# Mutations in a minibinder against an archaeal DUF3303 domain-containing protein

Target, a DUF3303 domain-containing protein from Archaea: MLVMQAVKHPADLCPAYNEKYRAMTVEWYEKIEQLASKHGVKFLGSYSDHMAHIVFALYDTPSMDSLLKMFAEPEMSAPLAFCKGRVFPVYDHKTTLSMIKK

Starting minibinder: SKLDFDFNEEEKKDLIKAIKQKGKEYGEDFDNLSEDQVLLGGLSLYMEYGINFRELYEEYKAQ

Predicted complex (target, then binder):
Amino acid sequence: MLVMQAVKHPADLCPAYNEKYRAMTVEWYEKIEQLASKHGVKFLGSYSDHMAHIVFALYDTPSMDSLLKMFAEPEMSAPLAFCKGRVFPVYDHKTTLSMIKK
Amino acid sequence: SKLDFDFNEEEKKDLIKAIKQKGKEYGEDFDNLSEDQVLLGGLSLYMEYGINFRELYEEYKAQ
């Protein structure tokens, strides 16, 4: 199951200007693939919108249980001290095309 | 973090109902979603508002 995470921080709390939040962000980037793999989740990539202060992360998880255990890791949730986020299912274009074609 | 998902199958049923009820309070309609989609909604409530699954479950059971 493909899941997108989107997290946004206020511009005045940007990790570029705050050492504490920068350290949390660096740790998240450095550990995300290892912590995902520990729980059977495949980290597919992370993509930043620097204009909107939004970071996207894409995961392929075998189950919700695996995904939730990954997000329970302290390093995965630490950025929520200064970010707000959402998670939602996503589909590759081939899957979407197949669903809308009969 | 306080994100906990140690729920048995009976507790998960009540957790799903708790997430649906809380989602309505924030203007989200989870009523016709799969259990996996409701759990993603609950995780989004946690990431947006700081309400974890244990708090949702306990609040629902106390009603």

All structures and outcomes described here are computed rather than measured, with each effect judged by how a structure prediction model scores the interface.

## Round 1: Lys2Arg

Lys2, in the binder's N-terminal loop, has no persistent contact with the target. With arginine in its place, predicted binding is essentially unchanged. Arg2 also fails to settle against the target, and the starting sequence remains the working design.

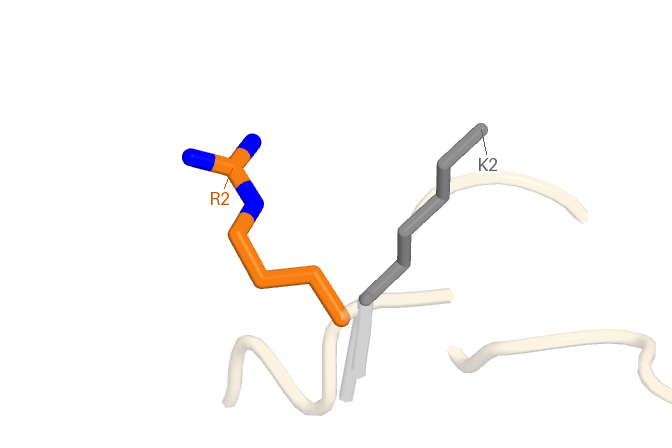
Lys2Arg, with no target residue near enough to draw; close-ups show the old side chain in gray, the new one in orange and target residues in blue. In every panel, a dashed line is a polar contact in that particular model; the discussion ignores those that don't recur across predictions.

## Round 2: Leu40Trp/Met47Trp

Both positions lie in binder helix 2. Leu40 rests on target Val3, Met64, Val87 and Pro89, while Met47 meets Gln5, Phe71, Leu80, Gly85 and Val87 and shares a backbone hydrogen bond with Gly85. The double mutant is a far poorer predicted binder and is discarded. It cannot be placed reliably on the target. Two bulky indole rings may overfill the interface, although either could be responsible.

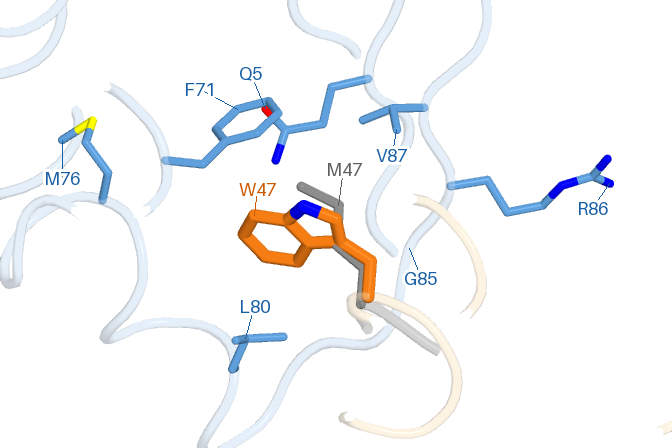
Met47Trp, with target Gln5, Phe71, Leu80, Gly85 and Val87 among the residues drawn.

## Round 3: Asp36Glu/Leu43Ile

In helix 2, Asp36 lies against target Met64, and Leu43 against the hydrophobic Leu68, Phe71 and Val87. Predicted binding is reduced, so neither mutation is kept. Both new residues retain the same partners, leaving the loss unexplained by the contacts. Glutamate's extra length or isoleucine's branching near the backbone might fit less well.

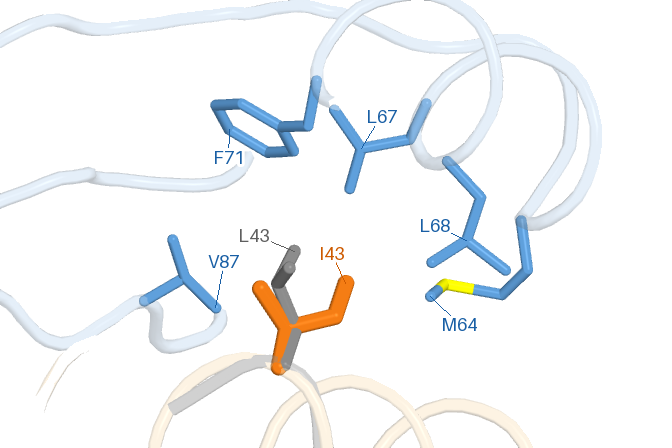
Leu43Ile beside target Met64, Leu68, Phe71 and Val87.

## Round 4: Phe5Tyr

Phe5, in the N-terminal loop, leans on Asp65 and Leu68 of a target helix. The tyrosine variant is superior by the score and becomes the working design. Tyr5 keeps both contacts, reaches Lys69 and hydrogen-bonds to Asp65. Elsewhere, binder Lys12 gains a salt bridge to Asp65, binder Leu3 meets Leu68, and binder Asp36 meets target Met1. Tyrosine probably suits this site because its ring covers nonpolar surface while its hydroxyl can engage the neighboring carboxylate.

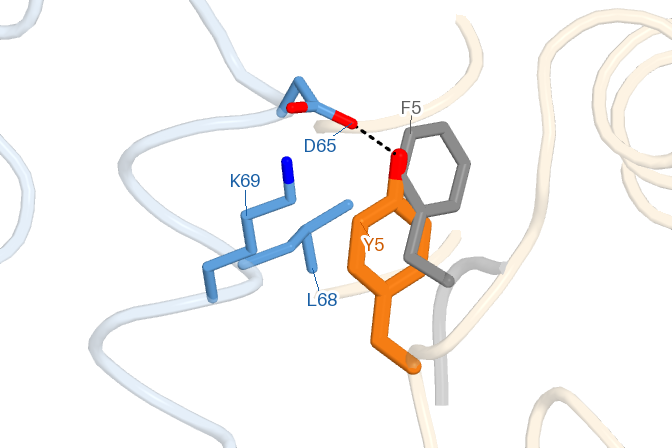
Phe5Tyr with target Asp65, Leu68 and Lys69.

## Round 5: Ser44Asn

Ser44 of helix 2 touches target Arg86 and hydrogen-bonds to the backbone of Val87, within a strand. Asparagine improves predicted binding and is carried forward. It makes the same contacts, while binder Leu43 loses target Met64, and binder Met47 loses Phe71 and its hydrogen bond to Gly85. The contacts do not account for the gain, though an amide may meet the strand's backbone with better geometry.

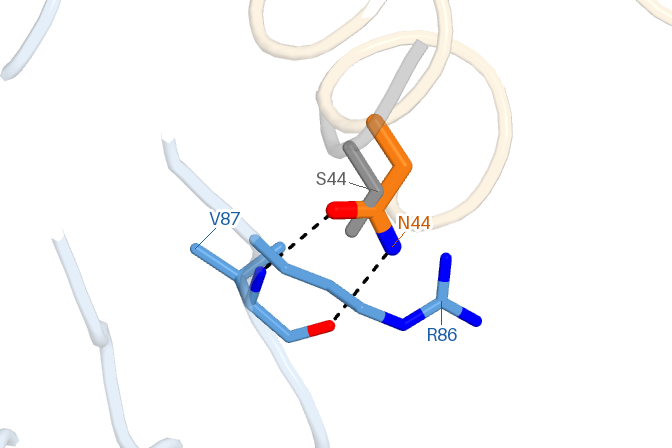
Ser44Asn next to target Arg86 and Val87.

## Round 6: Met47Phe

In the working design, Met47 of helix 2 lies over target Gly85 and Arg86. The phenylalanine variant scores about the same and is not adopted. Its ring adds a contact with target Leu80, while binder Asn44 loses its packing against Arg86. The site seems to have room for one aromatic ring, without rewarding it.

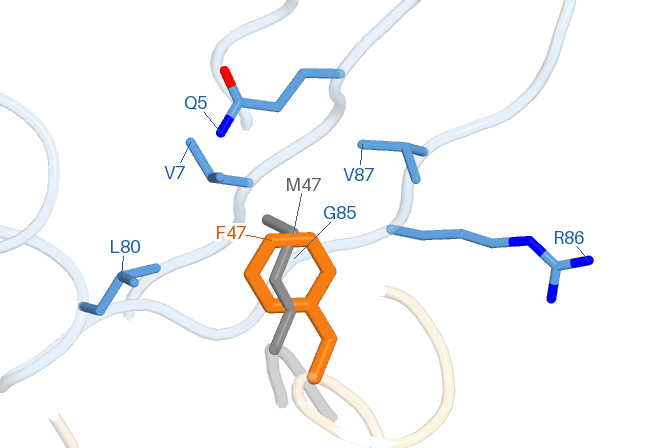
Met47Phe near target Gln5, Leu80, Gly85, Arg86 and Val87.

## Round 7: Lys2Arg/Phe53Pro

Loop residue Lys2 still has no lasting target partner, and Phe53, in helix 3, touches target Leu68. Together the mutations give a better predicted binder, and both enter the working design. Arg2 now reaches target Pro74, whereas Pro53 makes no stable contact. Arginine alone had no effect in round 1, so the gain may involve the proline, the pairing or the mutations adopted since. The phenylalanine contact appears dispensable.

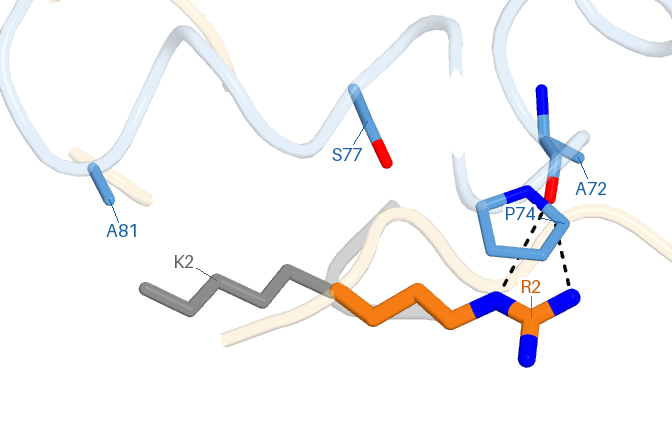
Lys2Arg with target Ala72, Pro74, Ser77 and Ala81.

## Round 8: Gln37Leu/Leu56Ile

Neither Gln37 in helix 2 nor Leu56 in helix 3 consistently touches the target. Predicted binding is improved, and both mutations are retained. Leu37 only grazes target Met1 and Pro89, and Ile56 stays off the interface. Binder Lys12 now packs against target Asp65 but also approaches the like-charged Lys69. These small shifts offer no clear explanation; a more hydrophobic rim or better packing within the binder could contribute.

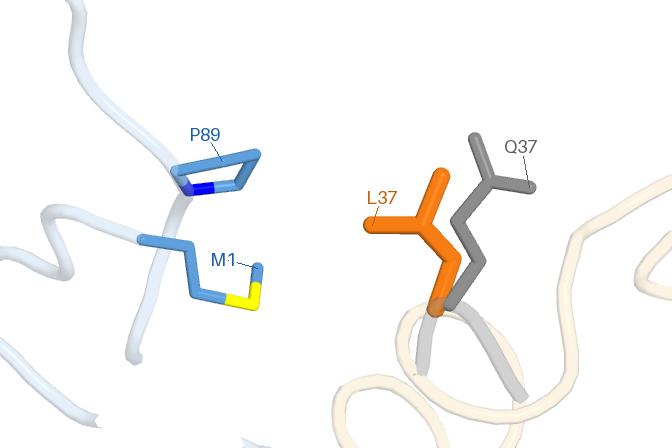
Gln37Leu near target Met1 and Pro89.

## Round 9: Arg2Thr

Arg2 in the loop now hydrogen-bonds to the backbone of target Ala72 and rests on Pro74. Threonine leaves predicted binding much as it was, and arginine stays. Thr2 merely brushes Ala72, Pro74 and Ser77. Binder Asn44 gains packing on target Val87, and binder Lys12 loses its packing on Asp65. The arginine's contacts therefore seem to contribute little.

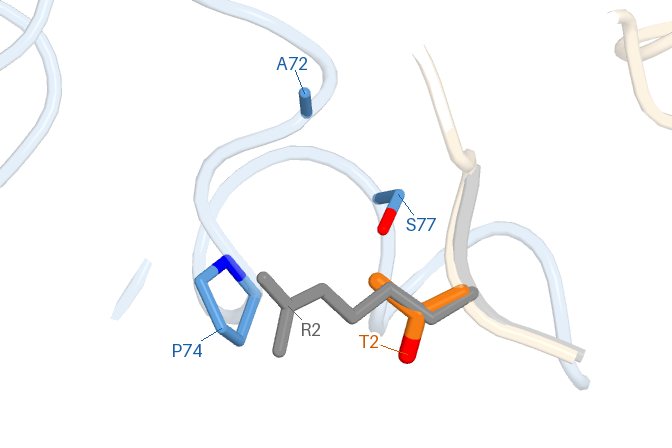
Arg2Thr beside target Ala72, Pro74 and Ser77.

## Round 10: Tyr5Ser/Leu43Met

Loop residue Tyr5 spans target Asp65, Leu68 and Lys69, hydrogen-bonding to Asp65, while Leu43 of helix 2 sits against Leu68, Phe71 and Val87. This pair is far inferior by the score and is dropped. No dependable binding pose emerges. Serine retains a hydroxyl but lacks the ring's reach and surface, and methionine is more flexible than leucine. Either could loosen the packing around target Leu68.

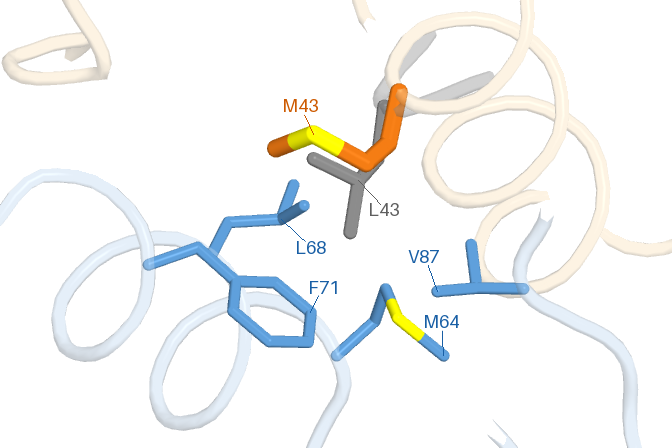
Leu43Met with target Met64, Leu68, Phe71 and Val87.

## Round 11: Met47Gln

Met47 of helix 2 currently contacts target Gln5, Leu80, Gly85, Arg86 and Val87. Glutamine makes the design a poorer predicted binder, so methionine is kept. Gln47 hydrogen-bonds to Gln5 and, backbone to backbone, to Gly85. It still packs on Leu80 and Gly85 but loses Arg86 and Val87. Binder Asp36 and Leu39 also lose target Met1 and Asp65, respectively. Since phenylalanine was tolerated, nonpolar coverage probably matters more here than added hydrogen bonds.

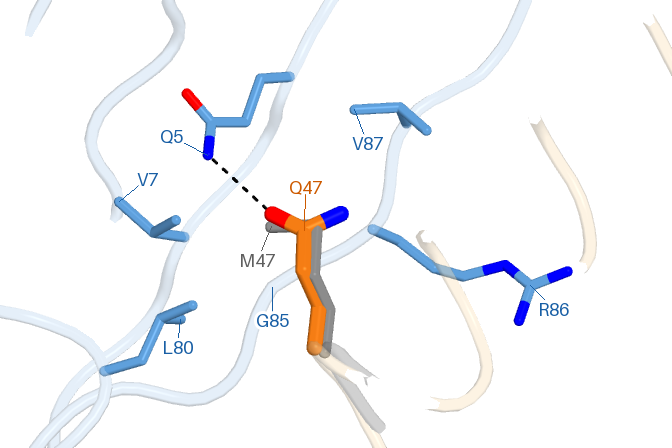
Met47Gln among target Gln5, Leu80, Gly85, Arg86 and Val87.

## Round 12: Glu48Gln

Glu48 of helix 2 makes only glancing contact with target Lys84, Gly85 and Arg86. Predicted binding is effectively unchanged with glutamine, and the working design stands. Gln48 is equally peripheral, although binder Met47 regains target Phe71 and the backbone bond to Gly85. Despite the basic residues nearby, the negative charge appears unimportant.

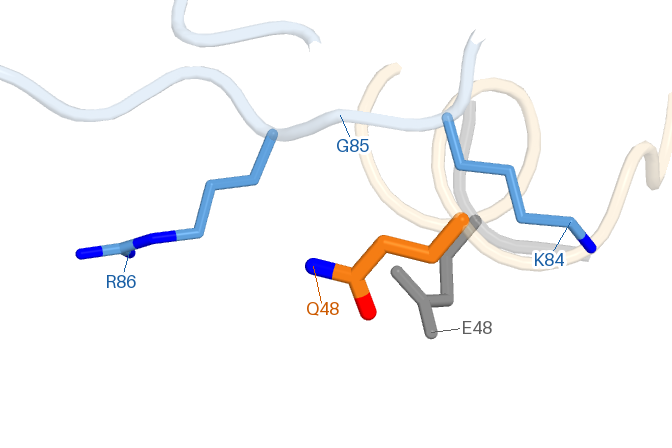
Glu48Gln alongside target Lys84, Gly85 and Arg86.

## Round 13: Arg2Gln

This mutation replaces the loop arginine that touches target Pro74 and hydrogen-bonds to the Ala72 backbone. The variant is on a par with the working design and is not taken up. Gln2 reproduces both interactions, suggesting that neither needs a positive charge.

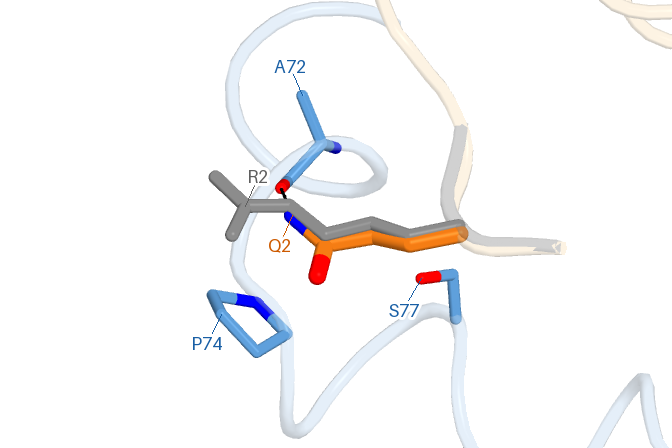
Arg2Gln with target Ala72, Pro74 and Ser77.

## Round 14: Leu3Met

Leu3, in the same loop, covers target Phe71 and Ala72. Methionine makes no appreciable difference to predicted binding, and leucine remains. Met3 holds both contacts and extends to Leu68. Either aliphatic side chain seems adequate for this nonpolar patch.

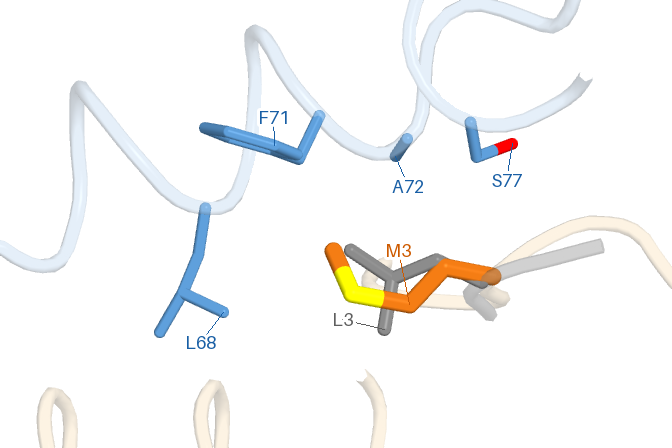
Leu3Met near target Leu68, Phe71, Ala72 and Ser77.

## Round 15: Arg2Lys/Tyr5Phe

Two loop positions revert to their starting residues, replacing Arg2 at target Ala72 and Pro74, and Tyr5 at Asp65, Leu68 and Lys69. Predicted binding is greatly reduced, and the reversions are rejected. Lys2 has no stable partner, and Phe5 touches only Leu68. Binder Lys12 and Asp36 lose packing on target Asp65 and Met1, respectively. Gains elsewhere, including a salt bridge from binder Glu28 to target Arg86, do not compensate. Given round 4 and the tolerance of position 2, the missing tyrosine hydroxyl is the likelier cause, though it is not isolated here.

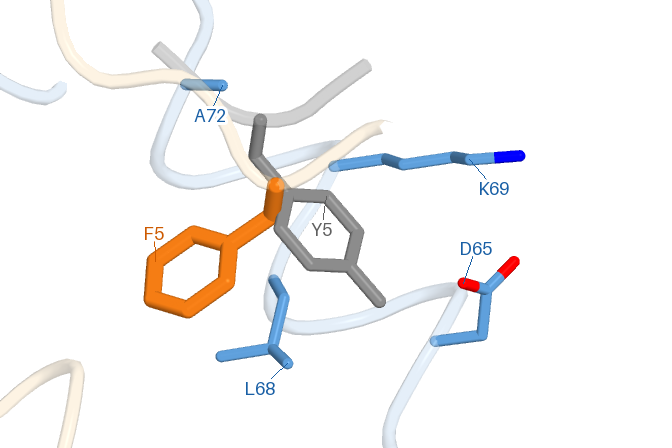
Tyr5Phe with target Asp65, Leu68, Lys69 and Ala72.

## Round 16: Leu3Tyr/Asp36Glu

Loop residue Leu3 lies on target Phe71 and Ala72. Asp36 of helix 2 packs against Met1 and Met64 and now hydrogen-bonds to the Met64 backbone. The combination is much inferior by the score and is set aside. Tyr3 keeps leucine's partners, and Glu36 keeps its Met64 interactions but loses Met1. Binder Leu39 also parts from target Met64 and Asp65. The longer acid may displace this end of helix 2, consistent with round 3, but a poorly fitting Tyr3 cannot be excluded.

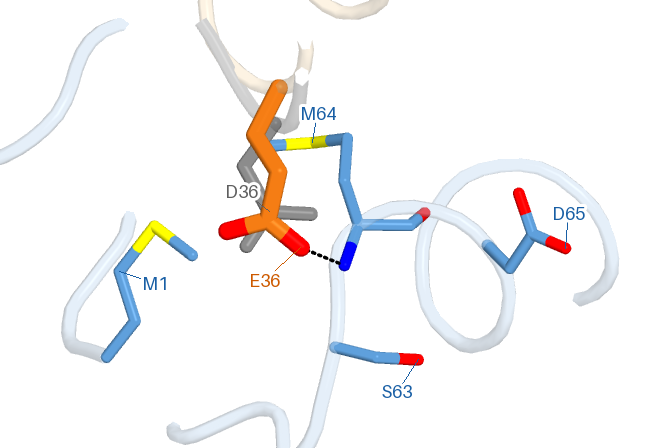
Asp36Glu beside target Met1, Ser63, Met64 and Asp65.

## Round 17: Leu3Glu/Leu39Val

Leu3 in the loop contacts target Phe71 and Ala72, and Leu39 in helix 2 contacts Met64, Asp65 and Leu68. The result is a far poorer predicted binder, and both leucines stay. The model finds no convincing placement for it. Glutamate would bring charge onto a nonpolar patch, and the shorter valine could leave a gap, but their effects cannot be separated.

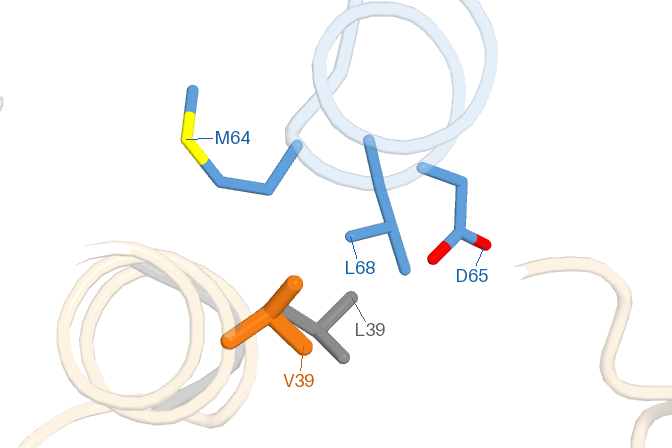
Leu39Val with target Met64, Asp65 and Leu68.

## Round 18: Asp36Ser

Asp36 of helix 2 again starts out against target Met1 and Met64, hydrogen-bonded to the latter's backbone. Serine sharply reduces predicted binding and is not kept. Ser36 scarcely reaches Met64, and both the hydrogen bond and the Met1 contact disappear. Binder Lys12 and Leu39 lose packing on target Asp65, despite some new contacts around Phe71, Arg86 and Val87. Aspartate probably anchors this end of the interface, with serine too short to do so and glutamate possibly too long.

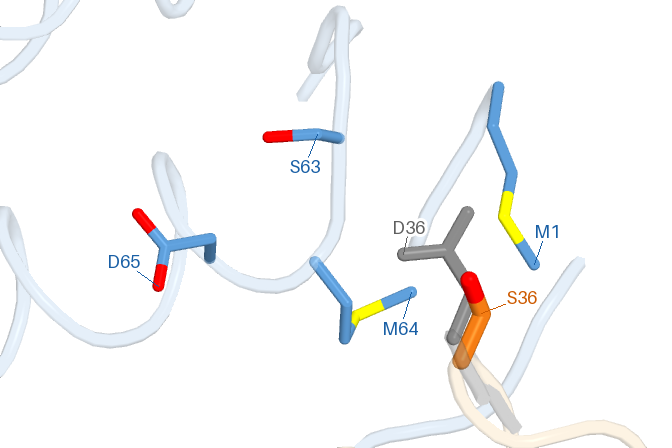
Asp36Ser near target Met1, Ser63, Met64 and Asp65.

## The final design and what the target favors

The best design is the one reached in round 8, Lys2Arg/Phe5Tyr/Gln37Leu/Ser44Asn/Phe53Pro/Leu56Ile. It is a far better predicted binder than the starting sequence, and its interface is modelled with confidence.

Final minibinder: SRLDYDFNEEEKKDLIKAIKQKGKEYGEDFDNLSEDLVLLGGLNLYMEYGINPREIYEEYKAQ

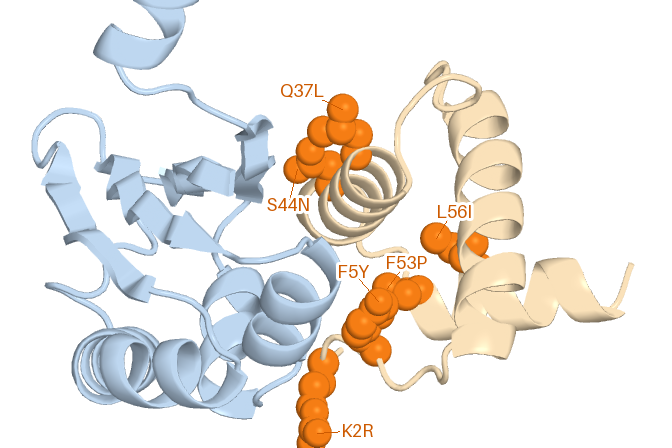
The final complex, with the target in pale blue, the binder in pale orange and side chains that differ from the start as orange spheres.

The predictions favor a hydrophobic binder face over target Met64, Leu68, Phe71, Leu80, Val87 and Pro89. Leucines 3, 39, 40 and 43 supply much of it, together with Met47. Methionine is acceptable at position 3 and phenylalanine at 47.

Around this core, the predictions favor three polar anchors on the binder: Tyr5 to pair ring packing with a hydrogen bond to target Asp65, Asp36 to reach the Met64 backbone, and Asn44 to meet the Val87 backbone. Binder Lys12 adds a salt bridge to Asp65, though its value is untested. Positions 2 and 48 accept neutral polar residues, and position 53 need not touch the target.

The clearest things to avoid, by these predictions, are removing the hydroxyl at position 5, shortening Asp36 to serine and placing glutamine at 47. Glutamate at 36, tryptophan at 40 or 47, tyrosine or glutamate at 3, serine at 5, valine at 39, and isoleucine or methionine at 43 also warrant caution, although each lowers predicted binding only as part of a pair and is never tested alone.